# Pairing with a Sheet Edge: A Minibinder for an AsnC/Lrp Ligand Binding Domain

The surface covered by the binder combines an exposed β-strand, whose backbone can pair with another strand, a neighboring helix rich in positive charge, and nonpolar side chains between them. It belongs to the transcription regulator AsnC/Lrp ligand binding domain-containing protein from candidate division MSBL1. Every structure and every verdict on binding here is computed; none has been measured.

Target sequence: MVIFAGALFLINTRSNATKDVFDSIGNQKGIQKTEMLTGPHDIMALAKTKDMREIKHKLIREIRSIKGVKKTITCLFIEYGSCEATTPPNWMKC

Starting binder, 64 residues: NNSSIEYMHISATVEDDEALPDASADDMEKIMKKLKEGKIDEALEIVEEMKEKYGSENVSVEIQ

Here is the predicted structure of the unmutated complex.
Amino acid sequence: MVIFAGALFLINTRSNATKDVFDSIGNQKGIQKTEMLTGPHDIMALAKTKDMREIKHKLIREIRSIKGVKKTITCLFIEYGSCEATTPPNWMKC
Amino acid sequence: NNSSIEYMHISATVEDDEALPDASADDMEKIMKKLKEGKIDEALEIVEEMKEKYGSENVSVEIQ
């Protein structure tokens, strides 16, 4: 069995700060993907880790403290599953 | 005993509250430790506690 843990962040920024915030998040260690959005949120960021403490102690606080961040929503997740490949999804790497 | 589980996904969504996100990360870390030890029932007990703390609409578990 393998375990993946991570967070999905949905971020709202001040006007004219979105690109600077996007770049700052993309440079954070632990961020796998960032995207600018066209909806109720301005930026999506995905972090994956094998140690939830990295998210807890550093990443959540670092994102909130970036100049231009107004609001964050954090979805923490754990995926637990078998590496055995009868028909695994591609995201479930061994 | 849940030895037939092939896949489990656990998630918790919290809004921008500095105290609340830290607490949910602590709970998720405890769940990870129980899963690493093969203690599935204990991990699911922690999930139920999270539902009480954060609201059942904000905590999800899917099992296959």

The binder's strand 1 (residues 6 to 14) is modelled alongside target residues 74 to 82. An acidic loop follows, near target R64, and helix 1 then lies across M52, K56, I78 and Y80. Each variant below is compared with the template, the best design so far, and replaces it only if predicted to bind better.

## 1. I10V/E15D

The first variant carries I10V, in the middle of strand 1, and E15D, in the loop after it. I'd call I10V/E15D a predicted winner for binding the target, and it becomes the template. V10 keeps the backbone pairing of I10 with target I78. E15 hardly met the target, whereas D15 forms a salt bridge with K71, and neighboring D17 gains one with R64. Acidic side chains probably suit this basic patch, though the two mutations are not separated.

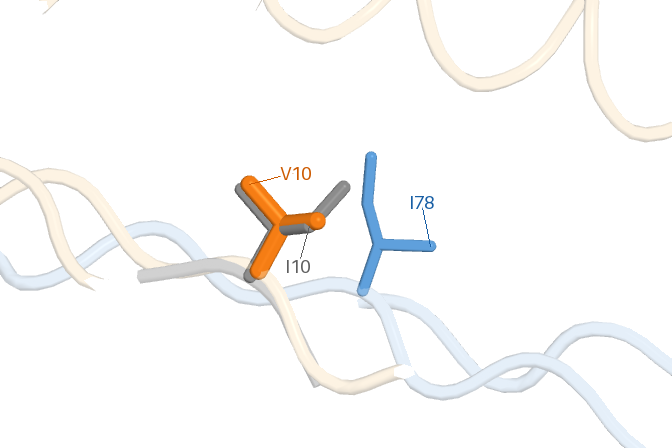
Close-up of I10V, with the old side chain gray, the new one orange and target residue I78 blue. Throughout, dashed lines are the polar contacts of just the one model drawn; a bond that most other predictions lack is treated as absent in the text.

## 2. D15Q/E29L

This variant combines D15Q in the loop with E29L on helix 1. If D15Q/E29L goes ahead, the template is predicted to remain the better binder. Uncharged Q15 cannot keep the salt bridge with target K71. E29 sits near D51, a like charge, but its side chain also hydrogen-bonds to the backbone of M52; L29 replaces that bond with packing on M52 and R53. The lost polar contacts probably outweigh the added packing. The template stays.

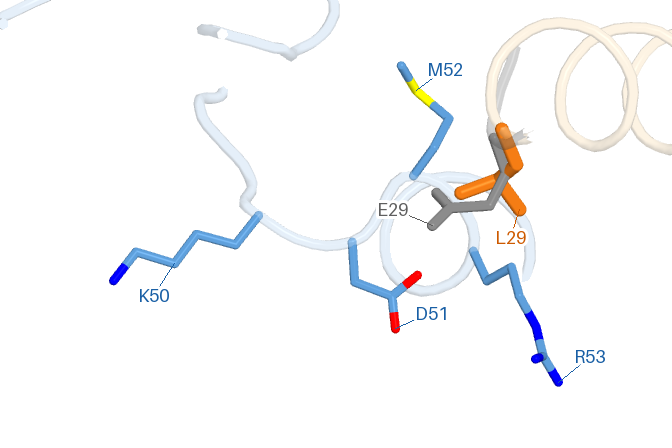
Close-up of E29L, with target residues K50, D51, M52 and R53.

## 3. E6D/L35F

E6D lies at the start of strand 1, and L35F on helix 1. E6D/L35F in the binder: likely a poorer binder than the template, which is kept. D6 gains backbone pairing with target S82, which E6 only approached. F35 still packs on Y80, as L35 did, and adds I3 and I78. Against these gains, M8 loses its packing on Y80. The larger aromatic ring may disturb that neighborhood, but the contacts do not settle it.

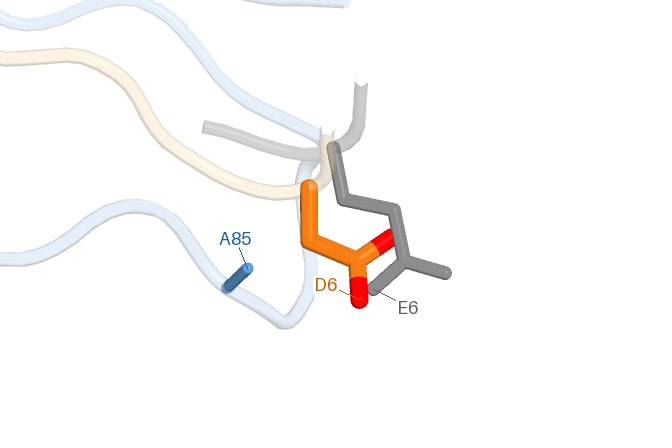
Close-up of E6D, with target residue A85.

## 4. E6F/L35Y

The same two positions change again, now to aromatic residues: E6F and L35Y. Predicted outcome for E6F/L35Y: a large loss of affinity, so the template stands. E6 lies loosely near target S82 and A85, while L35 packs on Y80. The variant has no reliable modelled placement, so its new contacts cannot be read. Added bulk at both positions is a possible cause, and neither mutation can be blamed alone.

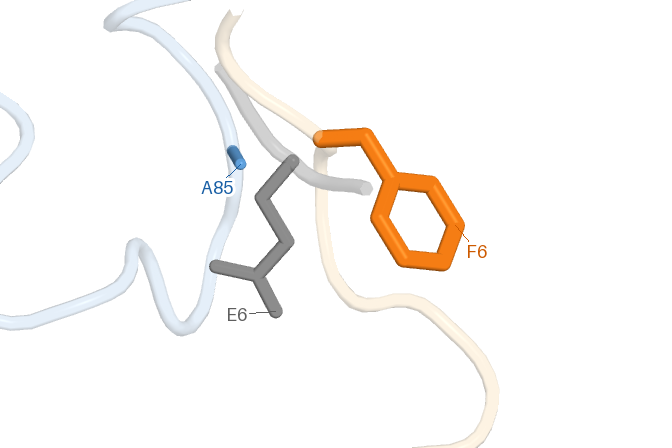
Close-up of E6F, with target residue A85.

## 5. E6V/I31Y

E6V again alters the start of strand 1, and I31Y falls on helix 1. I'd call E6V/I31Y a clear loser for binding the target, as predicted by a wide margin; the template is unchanged. I31 packs on target I78, one aliphatic side chain against another. Tyrosine is larger and carries a hydroxyl, which may suit that spot poorly. With no dependable pose, this remains a guess.

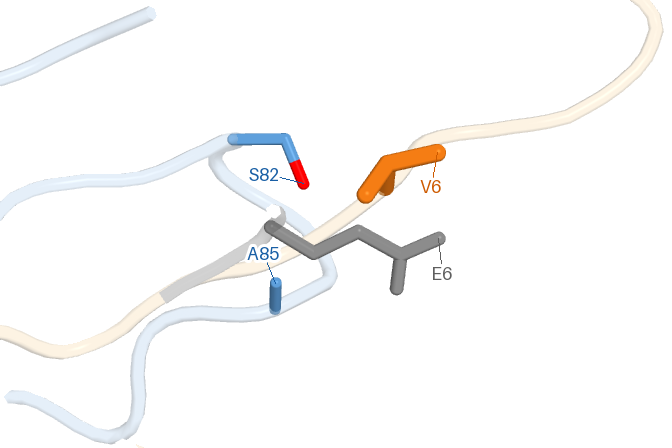
Close-up of E6V, laid onto the earlier design's pose, with target residues S82 and A85.

## 6. M8N/T13S

Both mutations are in strand 1: M8N near its start, T13S near its end. If M8N/T13S goes ahead, the template is predicted to be much the better binder, and it is retained. M8 pairs with target Y80 through the backbone and packs on it through its side chain. Asparagine is shorter and polar, so it probably offers Y80 a weaker nonpolar contact. T13S trims a residue that touches the target only lightly. The model does not place this variant confidently.

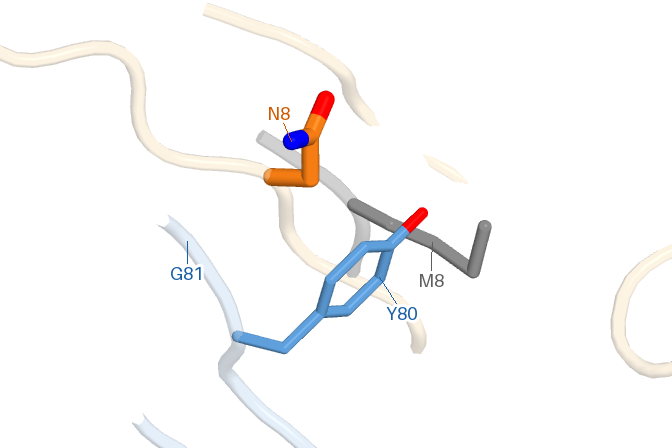
Close-up of M8N, with target residues Y80 and G81.

## 7. D17L/L35E

D17L removes a charge from the loop, and L35E adds one to helix 1. D17L/L35E in the binder: likely a far poorer binder than the template, which remains in place. D17 forms salt bridges with target R64 and K71, which leucine cannot make. L35 packs on Y80, where glutamate would bring a charge to a largely nonpolar contact. The lost charge pairing is a plausible cause, but the pose is too uncertain to divide the blame.

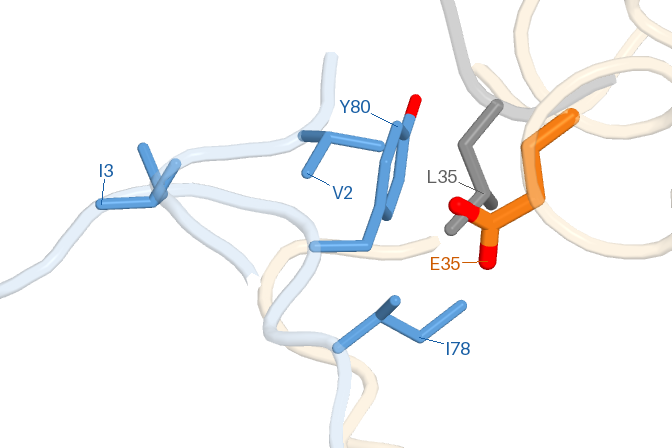
Close-up of L35E, with target residues V2, I3, I78 and Y80.

## 8. M8Y/D22Q

M8Y returns to strand 1, and D22Q sits early in helix 1. Predicted outcome for M8Y/D22Q: a large loss of affinity; the template holds. Y8 nevertheless keeps both the backbone pairing with and the packing on target Y80, and Q22 still packs on K56. D22Q does remove a negative charge beside that lysine, but the listed contacts do not explain so large a drop.

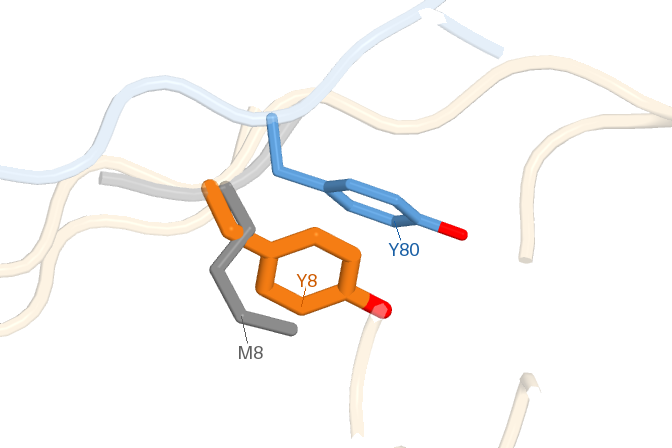
Close-up of M8Y, with target residue Y80.

## 9. I5Y/D16E

I5Y lies just before strand 1, and D16E is in the acidic loop. I'd call I5Y/D16E a loser for binding the target, again by a large predicted margin, and the template is kept. I5 had little contact to lose, and Y5 finds none that lasts. E16 keeps the charge and forms a salt bridge with R64, but D17 loses its salt bridges with R64 and K71. The longer side chain at 16 may upset the loop's charge pairing.

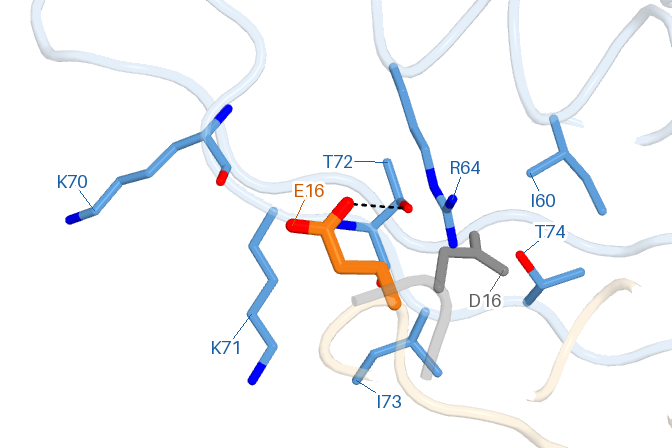
Close-up of D16E, with target residues I60, R64, K70, K71, T72, I73 and T74.

## 10. A12D/D26N

A12D puts a charge in strand 1, while D26N takes one from helix 1. If A12D/D26N goes ahead, the template is predicted to be far the better binder, and it stays. A12 pairs with target L76 through the backbone; D26 forms a salt bridge with R53, which neutral asparagine cannot. That loss is one likely contributor. No trustworthy pose shows what D12 does.

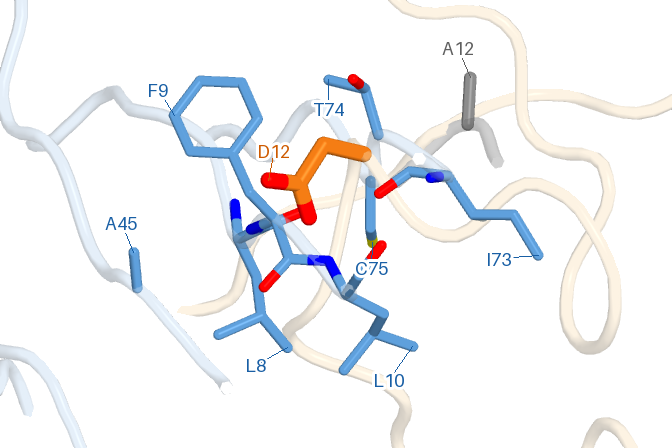
Close-up of A12D, laid onto the earlier design's pose, with target residues L8, F9, L10, A45, I73, T74 and C75.

## 11. E6T/A12G

Strand 1 takes both mutations, E6T and A12G. E6T/A12G in the binder: likely a poorer binder than the template, which is not replaced. T6 gains backbone pairing with target S82, and G12 keeps the pairing with L76. Glycine has no side chain and leaves the strand more flexible, which may cost binding, though the contacts themselves show no loss.

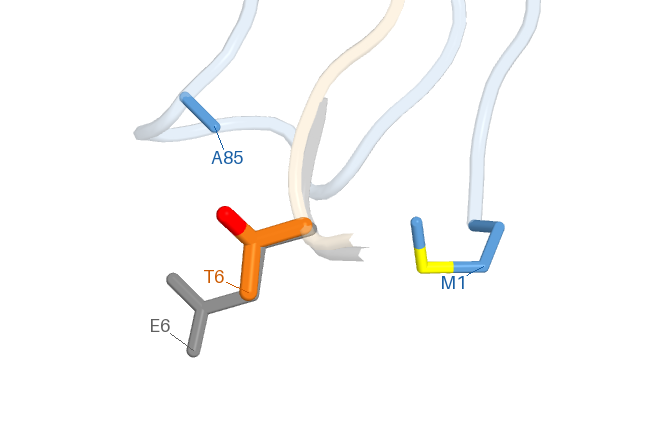
Close-up of E6T, with target residues M1 and A85.

## 12. E6R/L35M

E6R reverses the charge at the start of strand 1, and L35M exchanges one nonpolar helix residue for another. Predicted outcome for E6R/L35M: a loss of affinity, leaving the template as it was. R6 remains as loosely placed as E6. M35 packs on target I78 as well as Y80, but M32 loses A5 and M52 while gaining I3, and I40 loses Y80. The more flexible methionine may pack less neatly here.

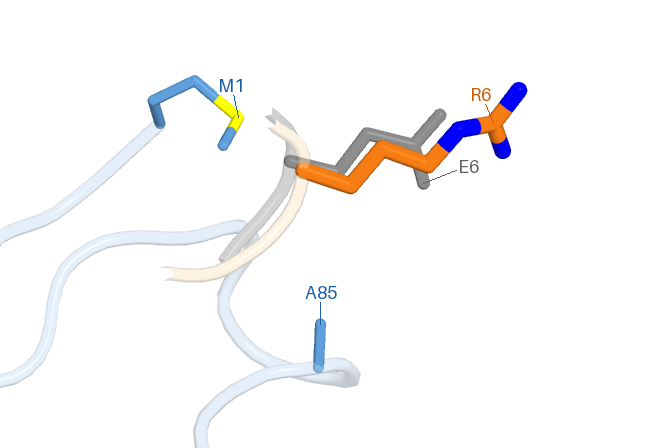
Close-up of E6R, with target residues M1 and A85.

## 13. A12V/P21L

A12V enlarges a strand 1 side chain, and P21L does the same early in helix 1. I'd call A12V/P21L a predicted winner for binding the target, and both mutations join the template. V12 keeps the backbone pairing with target L76 and now packs on it too. L21 packs on I60 and T74, where P21 hardly reached K56. The added nonpolar contact probably outweighs the loss of D15's salt bridge with K71, but the mutations' shares are unknown.

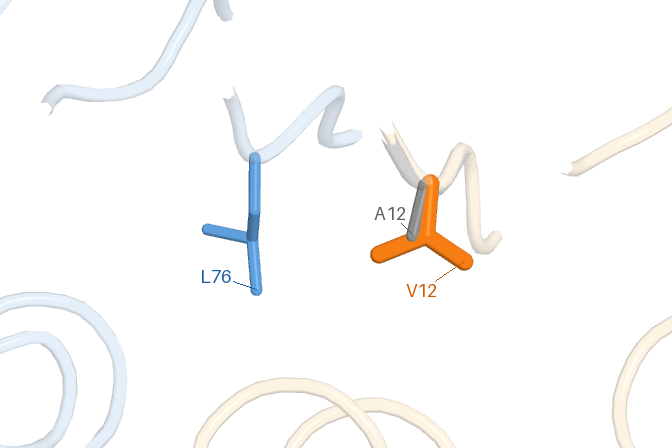
Close-up of A12V, with target residue L76.

## 14. D22E/K36R

D22E and K36R each preserve charge, at opposite ends of helix 1. If D22E/K36R goes ahead, the template is predicted to be about matched as a binder, so it is retained. E22 adds a salt bridge to D22's packing on target K56. R36, however, gives up K36's packing on I3 and only skirts I3 and K50. The gain and the loss may roughly cancel.

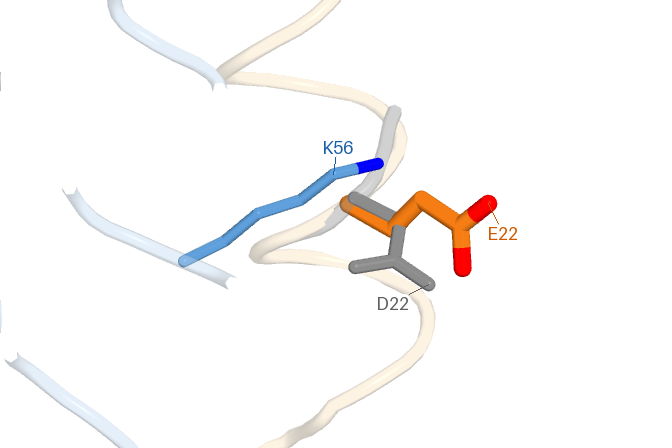
Close-up of D22E, with target residue K56.

## 15. A25V/K36R

K36R appears again, now with A25V on the same helix. A25V/K36R in the binder: likely a better binder than the template, and both mutations are carried forward. A25 packs on target M52 and K56; V25 packs on M52 and R53. L21 gains L59, and E29 gains packing on M52, while R36 again loses I3. Valine's larger nonpolar surface may help, although this pair does not isolate it.

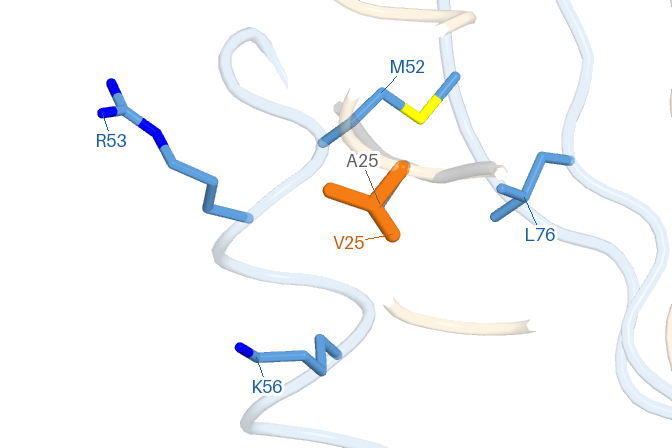
Close-up of A25V, with target residues M52, R53, K56 and L76.

## 16. E18P/M32K

E18P falls at the start of helix 1, and M32K in its middle. Predicted outcome for E18P/M32K: no clear change in affinity, so the template stays. P18 loses E18's packing on target I60. K32 still packs on A5 and I78 but gives up M52, while its side chain gains a hydrogen bond to the backbone of K50. That polar contact may offset the lost packing.

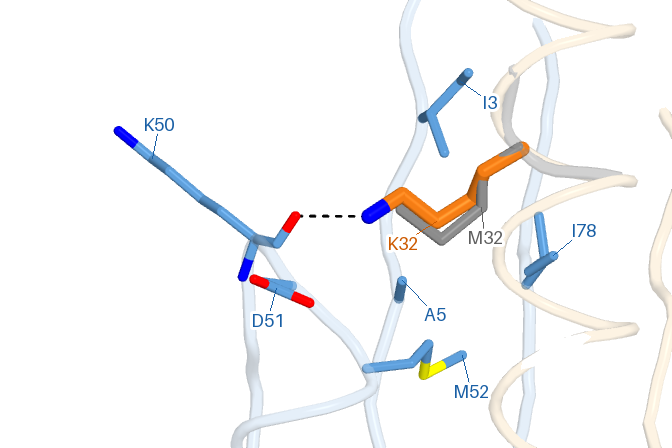
Close-up of M32K, with target residues I3, A5, K50, D51, M52 and I78.

## 17. L35N/R36Q

These mutations are neighbors on helix 1: L35N and R36Q. I'd call L35N/R36Q a predicted loser for binding the target, and the template remains. N35 still packs on target Y80, and Q36 gains packing on I3. Elsewhere, L21 loses K56 and L59, and M32 loses M52. Polar asparagine is probably a weaker partner for Y80 than leucine, but R36Q also removes a charge.

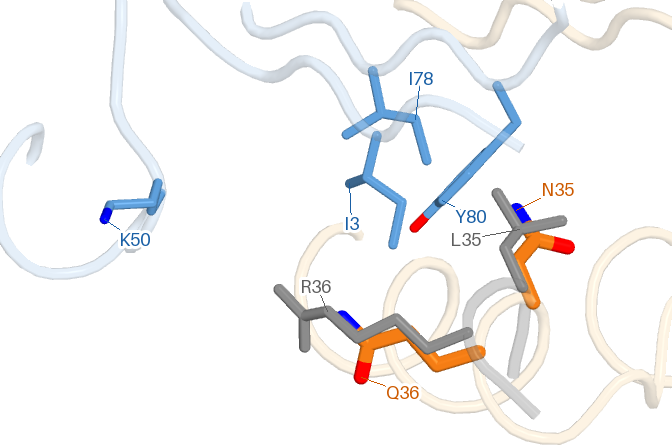
Close-up of L35N and R36Q, with target residues I3, K50, I78 and Y80.

## 18. D15R/L35Y

D15R reverses a charge in the loop, and L35Y returns to helix 1. If D15R/L35Y goes ahead, the template is predicted to be much the better binder, and it is kept. Y35 packs on target I78 and Y80, and R15 on I73. Yet M8 loses its packing on Y80, and D16 its packing on R64. A positive charge near R64 and K71 is probably unwelcome.

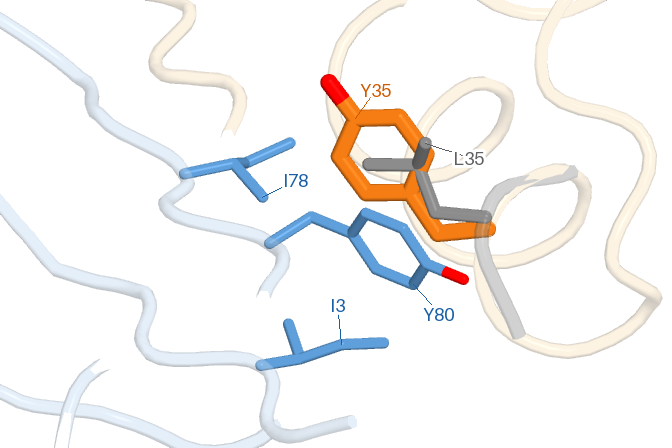
Close-up of L35Y, with target residues I3, I78 and Y80.

## The final design

The overall best is the template set by A25V/K36R, which also carries I10V, E15D, A12V and P21L. It is predicted to bind far better than the starting design.

Final binder: NNSSIEYMHVSVTVDDDEALLDASVDDMEKIMKKLREGKIDEALEIVEEMKEKYGSENVSVEIQ

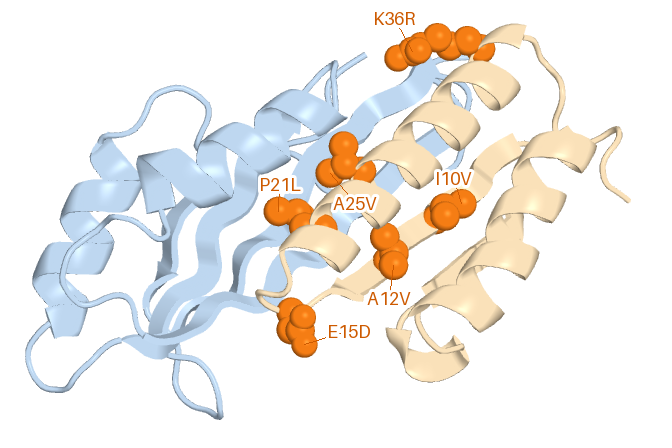
The whole final complex, with the target pale blue, the binder pale orange and the side chains that differ from the start shown as orange spheres.

## What this target wants from a binder

The predictions favor a strand that pairs with target residues 74 to 80. At binder position 12, valine is favored, while glycine and aspartate appear in poorer variants. Position 8 favors methionine over asparagine or tyrosine, though the tyrosine result is unexplained. Position 6 touches the target lightly, yet every variant that changes E6 fares worse, always with a second mutation present.

In the loop, the predictions favor aspartate at 16 and 17, facing R64 and its basic surroundings. Aspartate is also favored at 15, even though its salt bridge is absent from the final model. Neutral or positive replacements there are best avoided.

On helix 1, nonpolar side chains are favored at 21, 25, 28 and 31, against I60, M52 and I78. Leucine is the safest choice at 35, against Y80: phenylalanine, tyrosine, methionine, asparagine and glutamate all occur in poorer variants. Position 32 seems to tolerate lysine, and 22 favors an acid near K56. E29 is worth keeping for its bond to the backbone of M52. Because mutations came in pairs, these preferences are leads to test one at a time.